Interviewer: What is the target?

Designer: A DUF2378 family protein from Polyangium, possibly just one domain of it. The site is a largely hydrophobic helical stretch with neighbouring loops and strands.

Interviewer: The target sequence is MQAVEPGRVVSKVRSLDELVGAHPESLRRIYAAGSALDPSSIGEGRGRVLALVAAPGAFLAVRSLVRLLATDLLPWEGKAIESEIGWNLLKGGRRVAPFRVERAESSLDGGPTLVFRYDDPAQGHAWPVRALRDELRSITPGLGIGPVIFDQGGAPRVIAWWGLSFSR

The starting minibinder, 87 residues long, is GAKKYLEKIVAAYLDLGGKKIASVFLLAIDDPEKAERAIRVLDEIKKKLEKAVEATDDEEEKILTKGHILLVEKIKEFLEEFLEENS

Backbone model:
């Protein structure tokens, strides 16, 4: 009997806009089937908040909020990755809130992933920002998604899902 | 307990984008009618989030959902400041 391959489902996604407002559990499944990324393959990418984690009864409301944030109201445009350091990009190309880039194990499933960490003392982020971590996996060439994680004292919690669209 | 840490997660949302998002929202909105429409959408979202907070008895879900209410209110506050300055 034919089994549905995770890669076939993931390869049908053509842009992040198709995933904006998706249910967090669907995004988790897509992420789980994703592949590790080489940070040198990213460069600059356009970003999206895809989902916010909330009470189940809030799903439609947070989906509306996520869709509103996918407009010009959210000034965050994406990320730029330069080897071991990355930056968040705002409108006009401004680089803010740097982070460290490393290949590591996902806190969700232990598999390989790309991690953006805000806890490098040299970058000087205050708590609670330094407790934030992003993970990213490729789901098709030039598209990645992953969780936004708040990790207080070794208790990681997914608070949102995000994605990045990049050439190459 | 857990309520204390989840309130800190809400603070992380606000710090990650709060003041910087507010100033860029003001730069990105150049049309009072767009701002008014956004406020109306945010009001509808807030009402639904408040119902969802009351409908769950899981404290972690309540705190995360309340965090989104605070985000909505902060965005509205910035849009209202824009309208006051430009009306």
């Amino acid at each position: 009997m034919q089994a549905v391959e995770p890669g076939r489902v993931v390869s049908k996604v053509r842009s992040l806009d198709e995933l904006v407002g998706a249910h967090p559990e669907s995004l988790r499944r897509i992420y789980a089937a994703g592949s590790a990324l080489d940070p040198s393959s990213i460069g600059e990418g356009r970003g999206r908040v895809l989902a916010l984690v909330a009470a189940p009864g809030a799903f439609l409301a947070v989906r509306s909020l996520v869709r509103l944030l996918a407009t010009d109201l959210l000034p965050w445009e994406g990320k730029a990755i330069e080897s071991e350091i990355g930056w968040n990009l705002l409108k006009g190309g401004r680089r803010v809130a740097p982070f460290r880039v490393e290949r590591a194990e996902s806190s969700l499933d232990g598999g390989p992933t790309l991690v953006f960490r805000y806890d490098d003392p040299a970058q000087g982020h205050a708590w609670p920002v330094r407790a934030l971590r992003d993970e990213l996996r490729s789901i098709t060439p030039g598209l990645g998604i992953g969780p936004v994680i708040f990790d207080q004292g070794g208790a990681p919690r997914v608070i949102a899902w995000w994605g990045l669209s990049f050439s190459r | 307990g857990a309520k204390k840490y989840l309130e800190k997660i809400v603070a992380a949302y606000l710090d990650l984008g709060g003041k910087k998002i507010a100033s860029v929202f003001l730069l990105a909105i150049d049309d009072p009618e767009k701002a008014e429409r956004a406020i109306r959408v945010l009001d509808e979202i807030k009402k639904k989030l408040e119902k969802a907070v009351e409908a769950t008895d899981d404290e972690e879900e309540k705190i995360l959902t309340k965090g989104h209410i605070l985000l909505v209110e902060k965005i509205k506050e910035f849009l209202e400041e824009f309208l006051e300055e430009n009306s």

What lies behind your answers?

Designer: Every structure and binding outcome here is computed, not measured.

Interviewer: Binder I45, in the first helix, rests on target A61, S64 and L65. What affinity change is expected from I45→V?

Designer: A decrease, so the starting design stays. The mutant has no reliable pose. Valine is one carbon shorter and may fill this contact less well here.

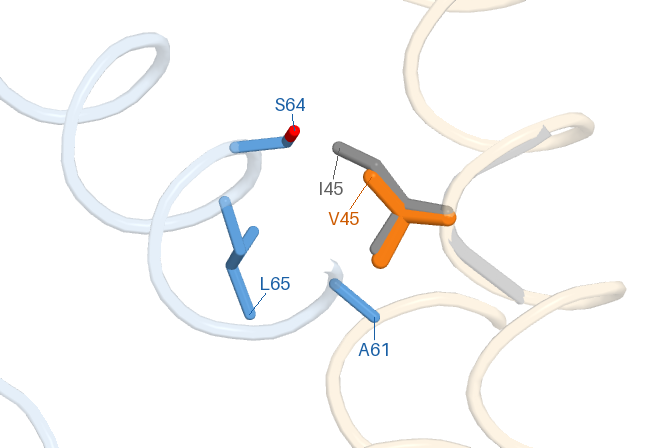
I45→V beside target A61, S64 and L65, with the old side chain gray, the new orange and target residues blue. Here and below, any dashes link polar atoms that lie close in one sampled model; the text follows the consensus of the predictions, so the two can differ.

Interviewer: Binder A12, in the first strand, touches target P128, and L64, in the second helix, touches target V53. Is the A12→V, L64→M mutant a poorer binder?

Designer: No, it is predicted to be far better and becomes the current lead. V12 reaches target L132 as well as P128, M64 moves onto target A54, and binder K34 gains a salt bridge to target D72. Fuller hydrophobic packing may help, though neither swap can be credited alone.

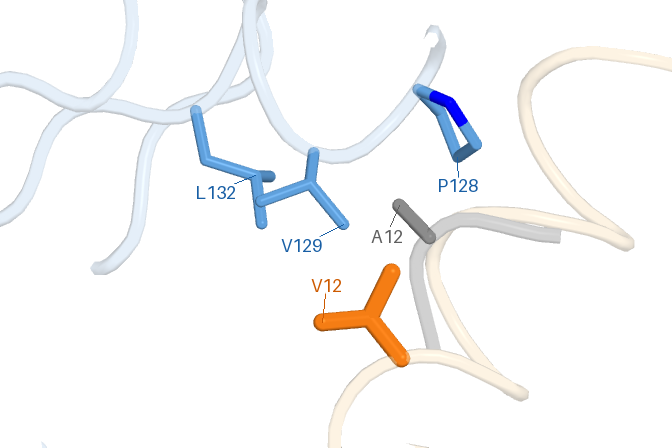
A12→V near target P128 and L132, with the old binder laid onto the new pose.

Interviewer: Binder V41 grazes target L68, L42 presses against it, and V72 meets target L65. Would V41→Y, L42→I and V72→F give a firmer hold?

Designer: No, a much looser one is predicted, with no dependable pose. Two added aromatic rings could crowd the target helix.

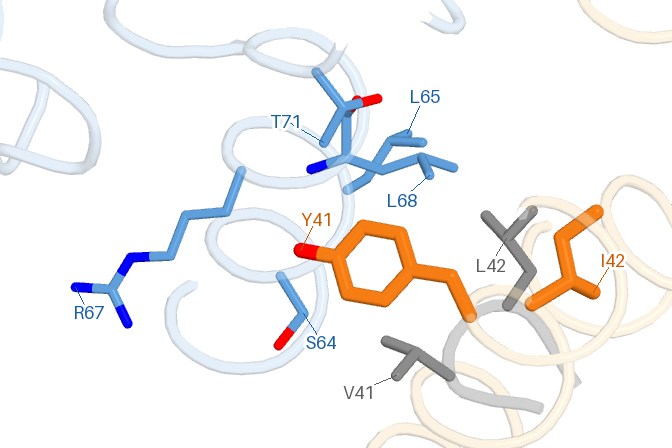
V41→Y and L42→I beside target S64, L65 and L68.

Interviewer: Binder Y5, in a loop, contacts target F150, while helical L49 sits on target A61. Is Y5→Q with L49→W bad news?

Designer: Yes, very bad for predicted binding, and the pose is uncertain. Glutamine gives up aromatic packing and tryptophan may be too bulky; either could be responsible.

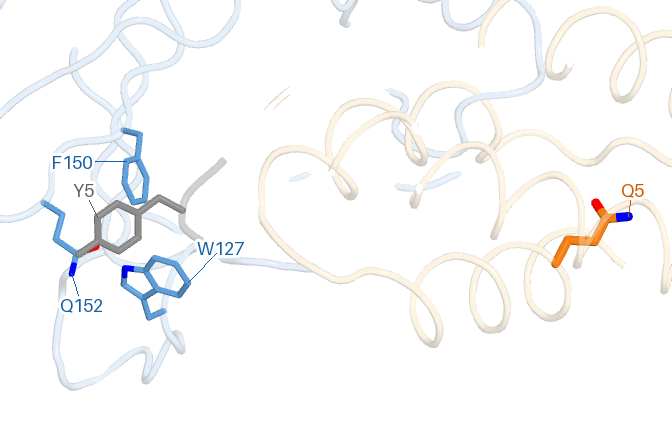
Y5→Q near target W127 and F150, with the mutant laid onto the earlier pose.

Interviewer: Staying with that leucine on target A61, is L49→S an upgrade?

Designer: No, a large predicted downgrade, without a trustworthy pose. Small, polar serine probably cannot cover the hydrophobic spot that leucine fits.

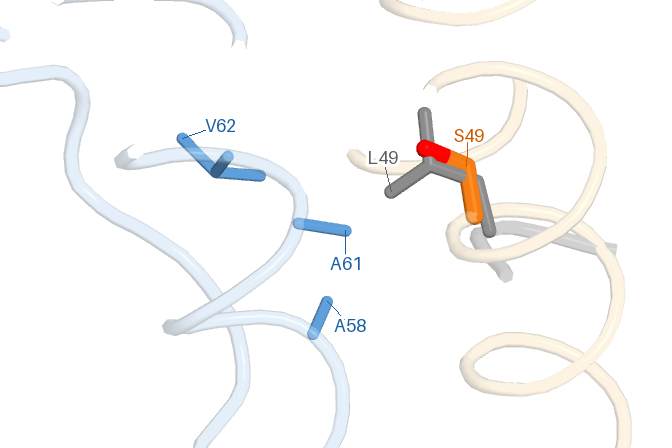
L49→S near target A58, A61 and V62, with the mutant laid onto the earlier pose.

Interviewer: Binder I9, in the first strand, lies against target F150 and I159. Is I9→A worth pursuing?

Designer: No, it is predicted to bind far worse, and no convincing pose emerges. Trimming isoleucine to a methyl group likely leaves a hydrophobic gap.

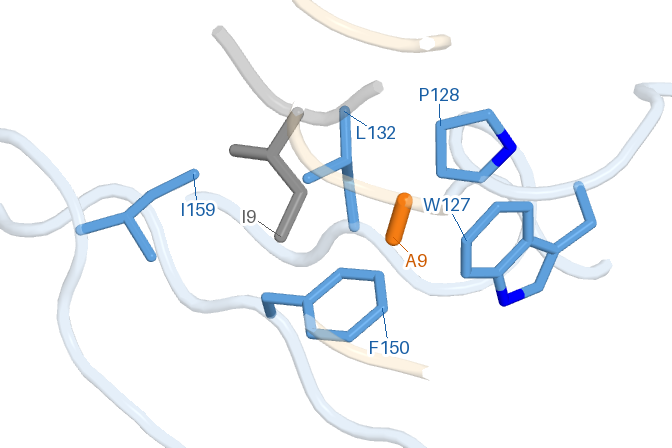
I9→A near target F150 and I159, with the mutant laid onto the earlier pose.

Interviewer: Binder A28, in the second strand, only brushes target D72 and K91. What is the expected affinity change for A28→V?

Designer: A large increase, making this the current lead. The pose shifts: V28 packs against target P75 and forms a backbone-to-backbone hydrogen bond with target L73. Binder E7 pairs with target R94, while I9 leaves target I159. The gain may owe more to this repositioning than to the side chain itself.

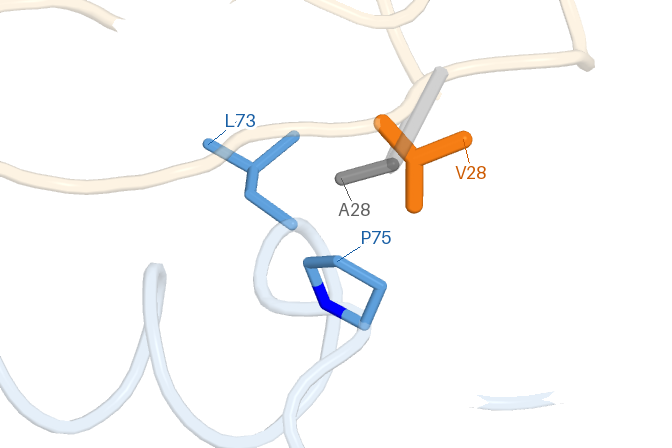
A28→V beside target L73 and P75, with the old binder laid onto the new pose.

Interviewer: Binder K4 and I39 have no lasting target contact. H68, in the second helix, hydrogen-bonds to the backbone of target V53 and touches target A54 and V62. Do K4→P, I39→L and H68→Q make a poorer binder?

Designer: No, an equivalent one by prediction, so the current lead stands. Q68 loses A54 but keeps V62 and the hydrogen bond, which may be what matters. P4 and L39 remain off the interface.

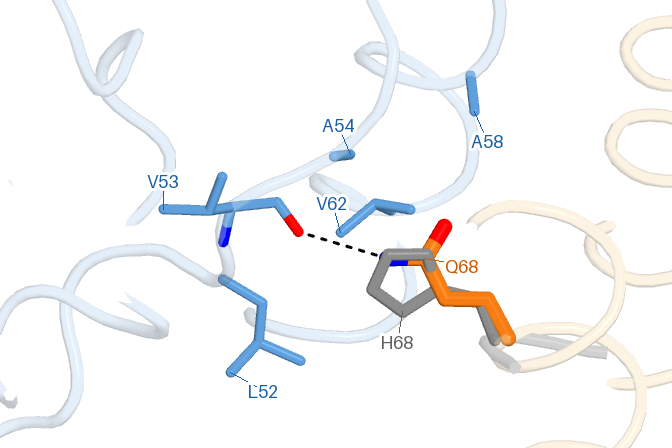
H68→Q beside target V53, A54 and V62.

Interviewer: Binder K20 leans on target W127, and K48 skims target A61. Would K20→P with K48→Q hold more firmly?

Designer: No, about as firmly in the model. P20 just grazes target F150 and Q152, Q48 settles on A61, and binder K19 loses target A155. Small gains and losses may cancel.

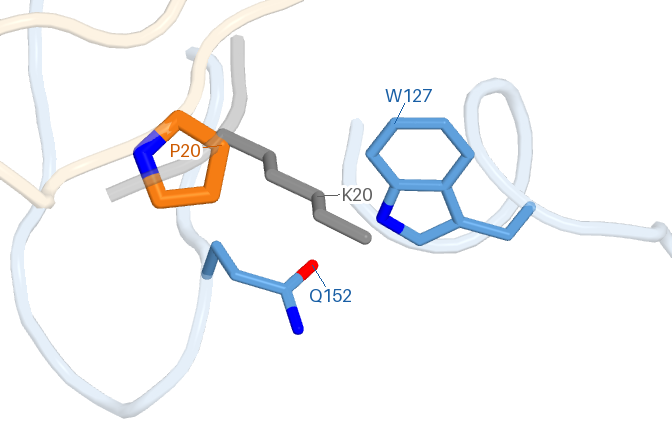
K20→P near target W127 and Q152.

Interviewer: Binder E7 has that salt bridge to target R94, and L79 lightly touches target L73. Is E7→M with L79→E bad news?

Designer: Neither good nor bad for predicted binding. M7 rests on target P75 instead, and E79 still skims L73. The salt bridge seems replaceable.

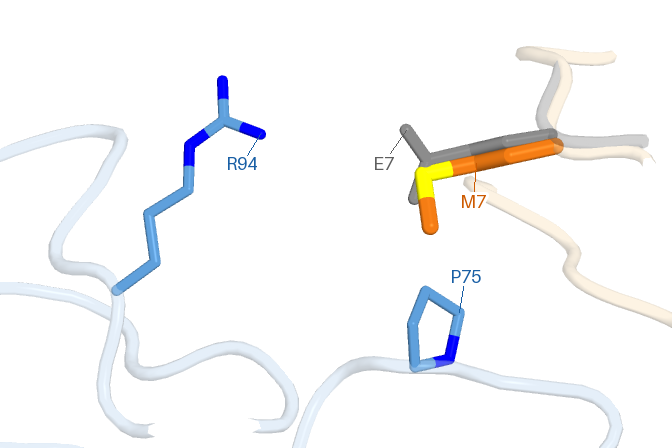
E7→M near target P75 and R94.

Interviewer: Binder L27 brushes target L69, L73, L74 and P75; L49 sits on target A61; I75 grazes target L65, L69 and L73. Are L27→R, L49→V and I75→K an upgrade?

Designer: No, a steep predicted downgrade. The pose moves, R27 loses steady contact, and V49 scarcely reaches target A61 and V62. K75 hydrogen-bonds to the backbone of target L73, but two charges beside a leucine-rich patch probably cost more, and the shorter V49 may contribute.

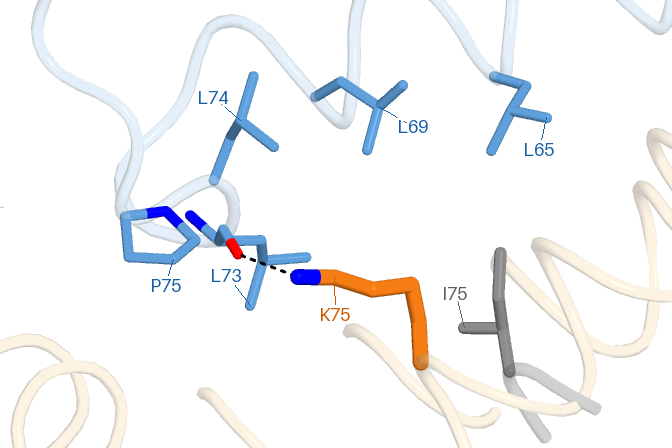
I75→K near target L65, L69 and L73.

Interviewer: Back to binder I45, on target A61, S64 and L65. Is I45→M worth pursuing?

Designer: No, it is expected to bind worse. M45 keeps S64 and L65 but loses A61, and binder V72 comes off target L65. A long, unbranched side chain may disturb the local fit.

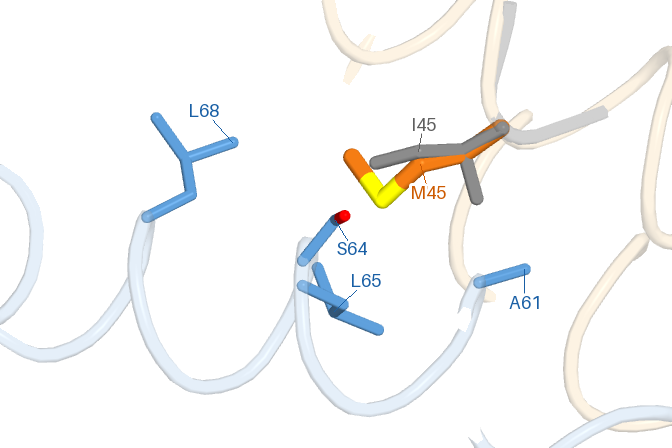
I45→M beside target A61, S64 and L65.

Interviewer: Binder V28 bonds to target L73 through its backbone and touches target P75. In the first helix, P32 has no steady contact and A38 meets target L68. What affinity change is expected from V28→A, P32→K and A38→S?

Designer: An increase, and this becomes the current lead. A28 keeps both contacts, so valine is not needed to hold them here. S38 still meets L68, and K32 stays off the interface. The contacts don't explain the gain, and no swap is isolated.

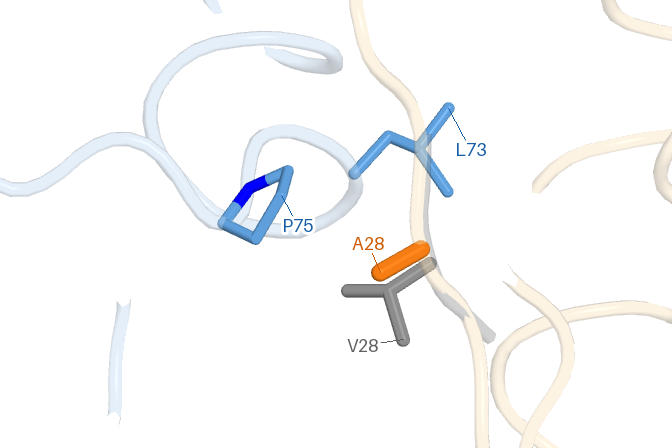
V28→A beside target L73 and P75.

Interviewer: Binder I21, in the second strand, lies on target F150 and R157, and L71 on target L65. Is the I21→D, L71→Y mutant a poorer binder?

Designer: Yes, far poorer by prediction. D21 forms a salt bridge with R157, but it also puts a charge against F150. Y71 hardly touches L65, binder F25 loses target L74, and binder K19 sits near the like-charged R157. Lost hydrophobic packing probably outweighs the new charge pair.

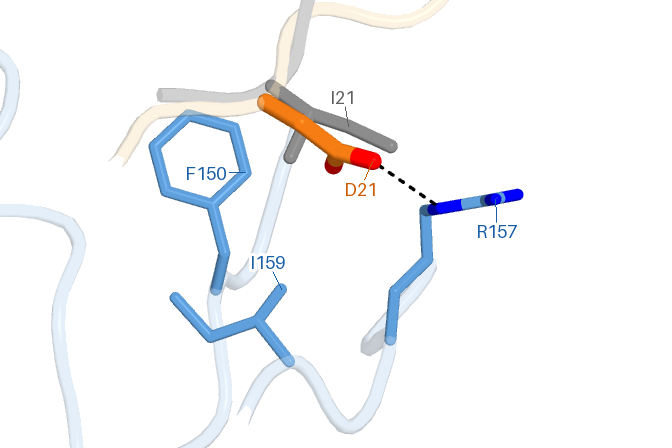
I21→D near target F150, R157 and I159.

Interviewer: Binder L27 skims target L69 and L73 through P75, A28 holds target L73 and P75, and L79 grazes target L73. Would L27→V, A28→L and L79→M grip more firmly?

Designer: No, less firmly in the model. L28 keeps both contacts and M79 packs on L73, but V27 no longer reaches L69 or L74. Thinner coverage of that patch, or extra bulk at binder position 28, might be the cause.

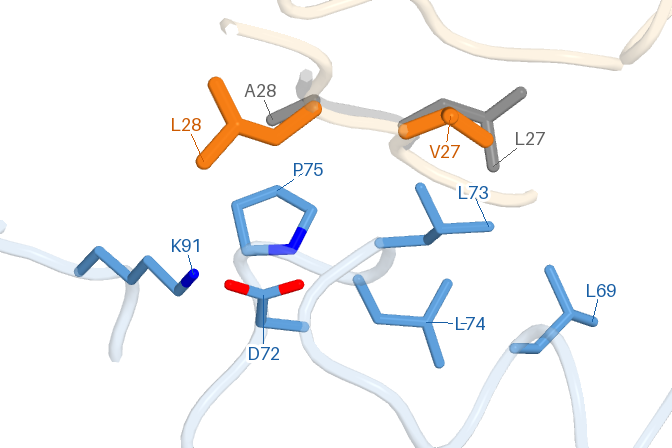
A28→L and L27→V near target L69, L73, L74 and P75.

Interviewer: Binder Y5 now only brushes target P75 and R94, and L16 rests on target R157. Is Y5→N with L16→F bad news?

Designer: Neither good nor bad, the prediction says, so the current lead stays. N5 loses a contact that was already marginal, and F16 covers R157 much as leucine does.

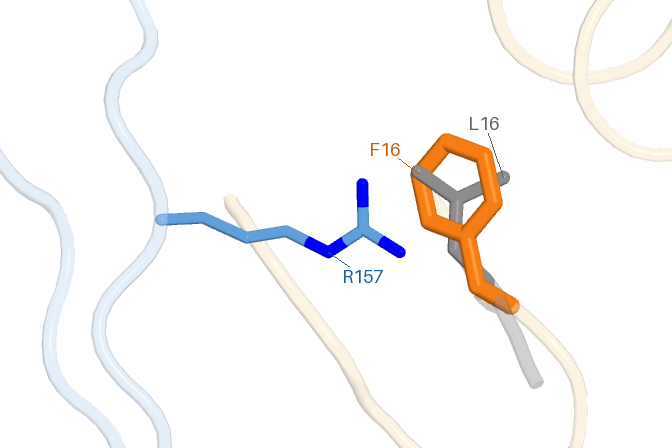
L16→F beside target R157.

Interviewer: Binder I45 still contacts target A61, S64 and L65. Is I45→V an upgrade in the current lead?

Designer: No, more of a predicted sidegrade. V45 keeps only A61, but binder V41 now packs on target L68 and binder K48 on A61, perhaps compensating. The same swap is unfavourable in the starting design, so its cost appears to depend on the surrounding interface.

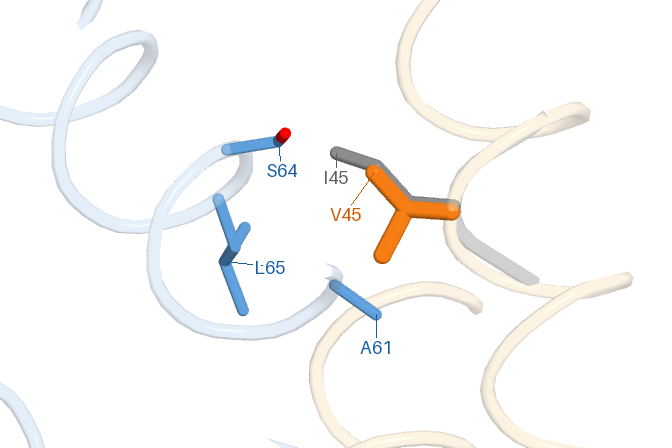
I45→V beside target A61, S64 and L65.

Interviewer: Which design comes out best overall?

Designer: The one carrying A12→V, P32→K, A38→S and L64→M, with position 28 back at alanine. It has a confidently modelled interface and far better predicted binding than the start.

Its sequence is GAKKYLEKIVAVYLDLGGKKIASVFLLAIDDKEKAERSIRVLDEIKKKLEKAVEATDDEEEKIMTKGHILLVEKIKEFLEEFLEENS

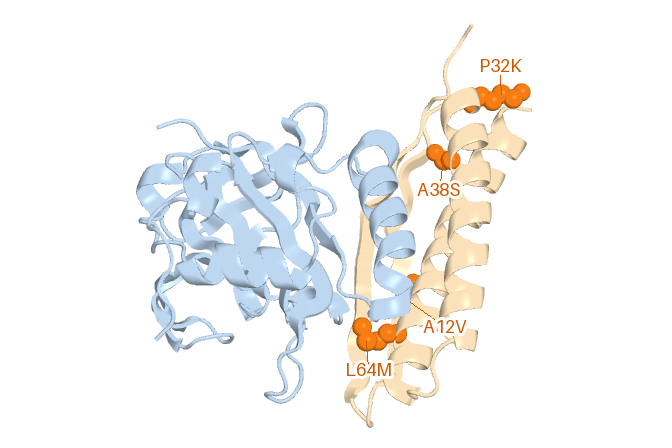
The final complex, with the target pale blue, the binder pale orange and side chains that differ from the start as orange spheres.

Interviewer: What does this target want from a binder?

Designer: The predictions favor well-fitted aliphatic side chains along the target helix: binder L42 on target L68, I45 and L49 on target A61, and L71 and V72 on target L65. From the binder's second strand, they favor hydrophobic I21 on target F150, F25 among the target's leucines, and alanine or valine at 28, with its backbone bonded to target L73. Binder position 68 suits a hydrogen-bonding side chain, histidine or glutamine, for the backbone of target V53.

They disfavor serine at binder position 49, methionine at 45 and, in the earlier pose, alanine at 9. Charges beside hydrophobic patches and larger aromatics against the target helix also look unfavourable, though that evidence comes only from combined swaps.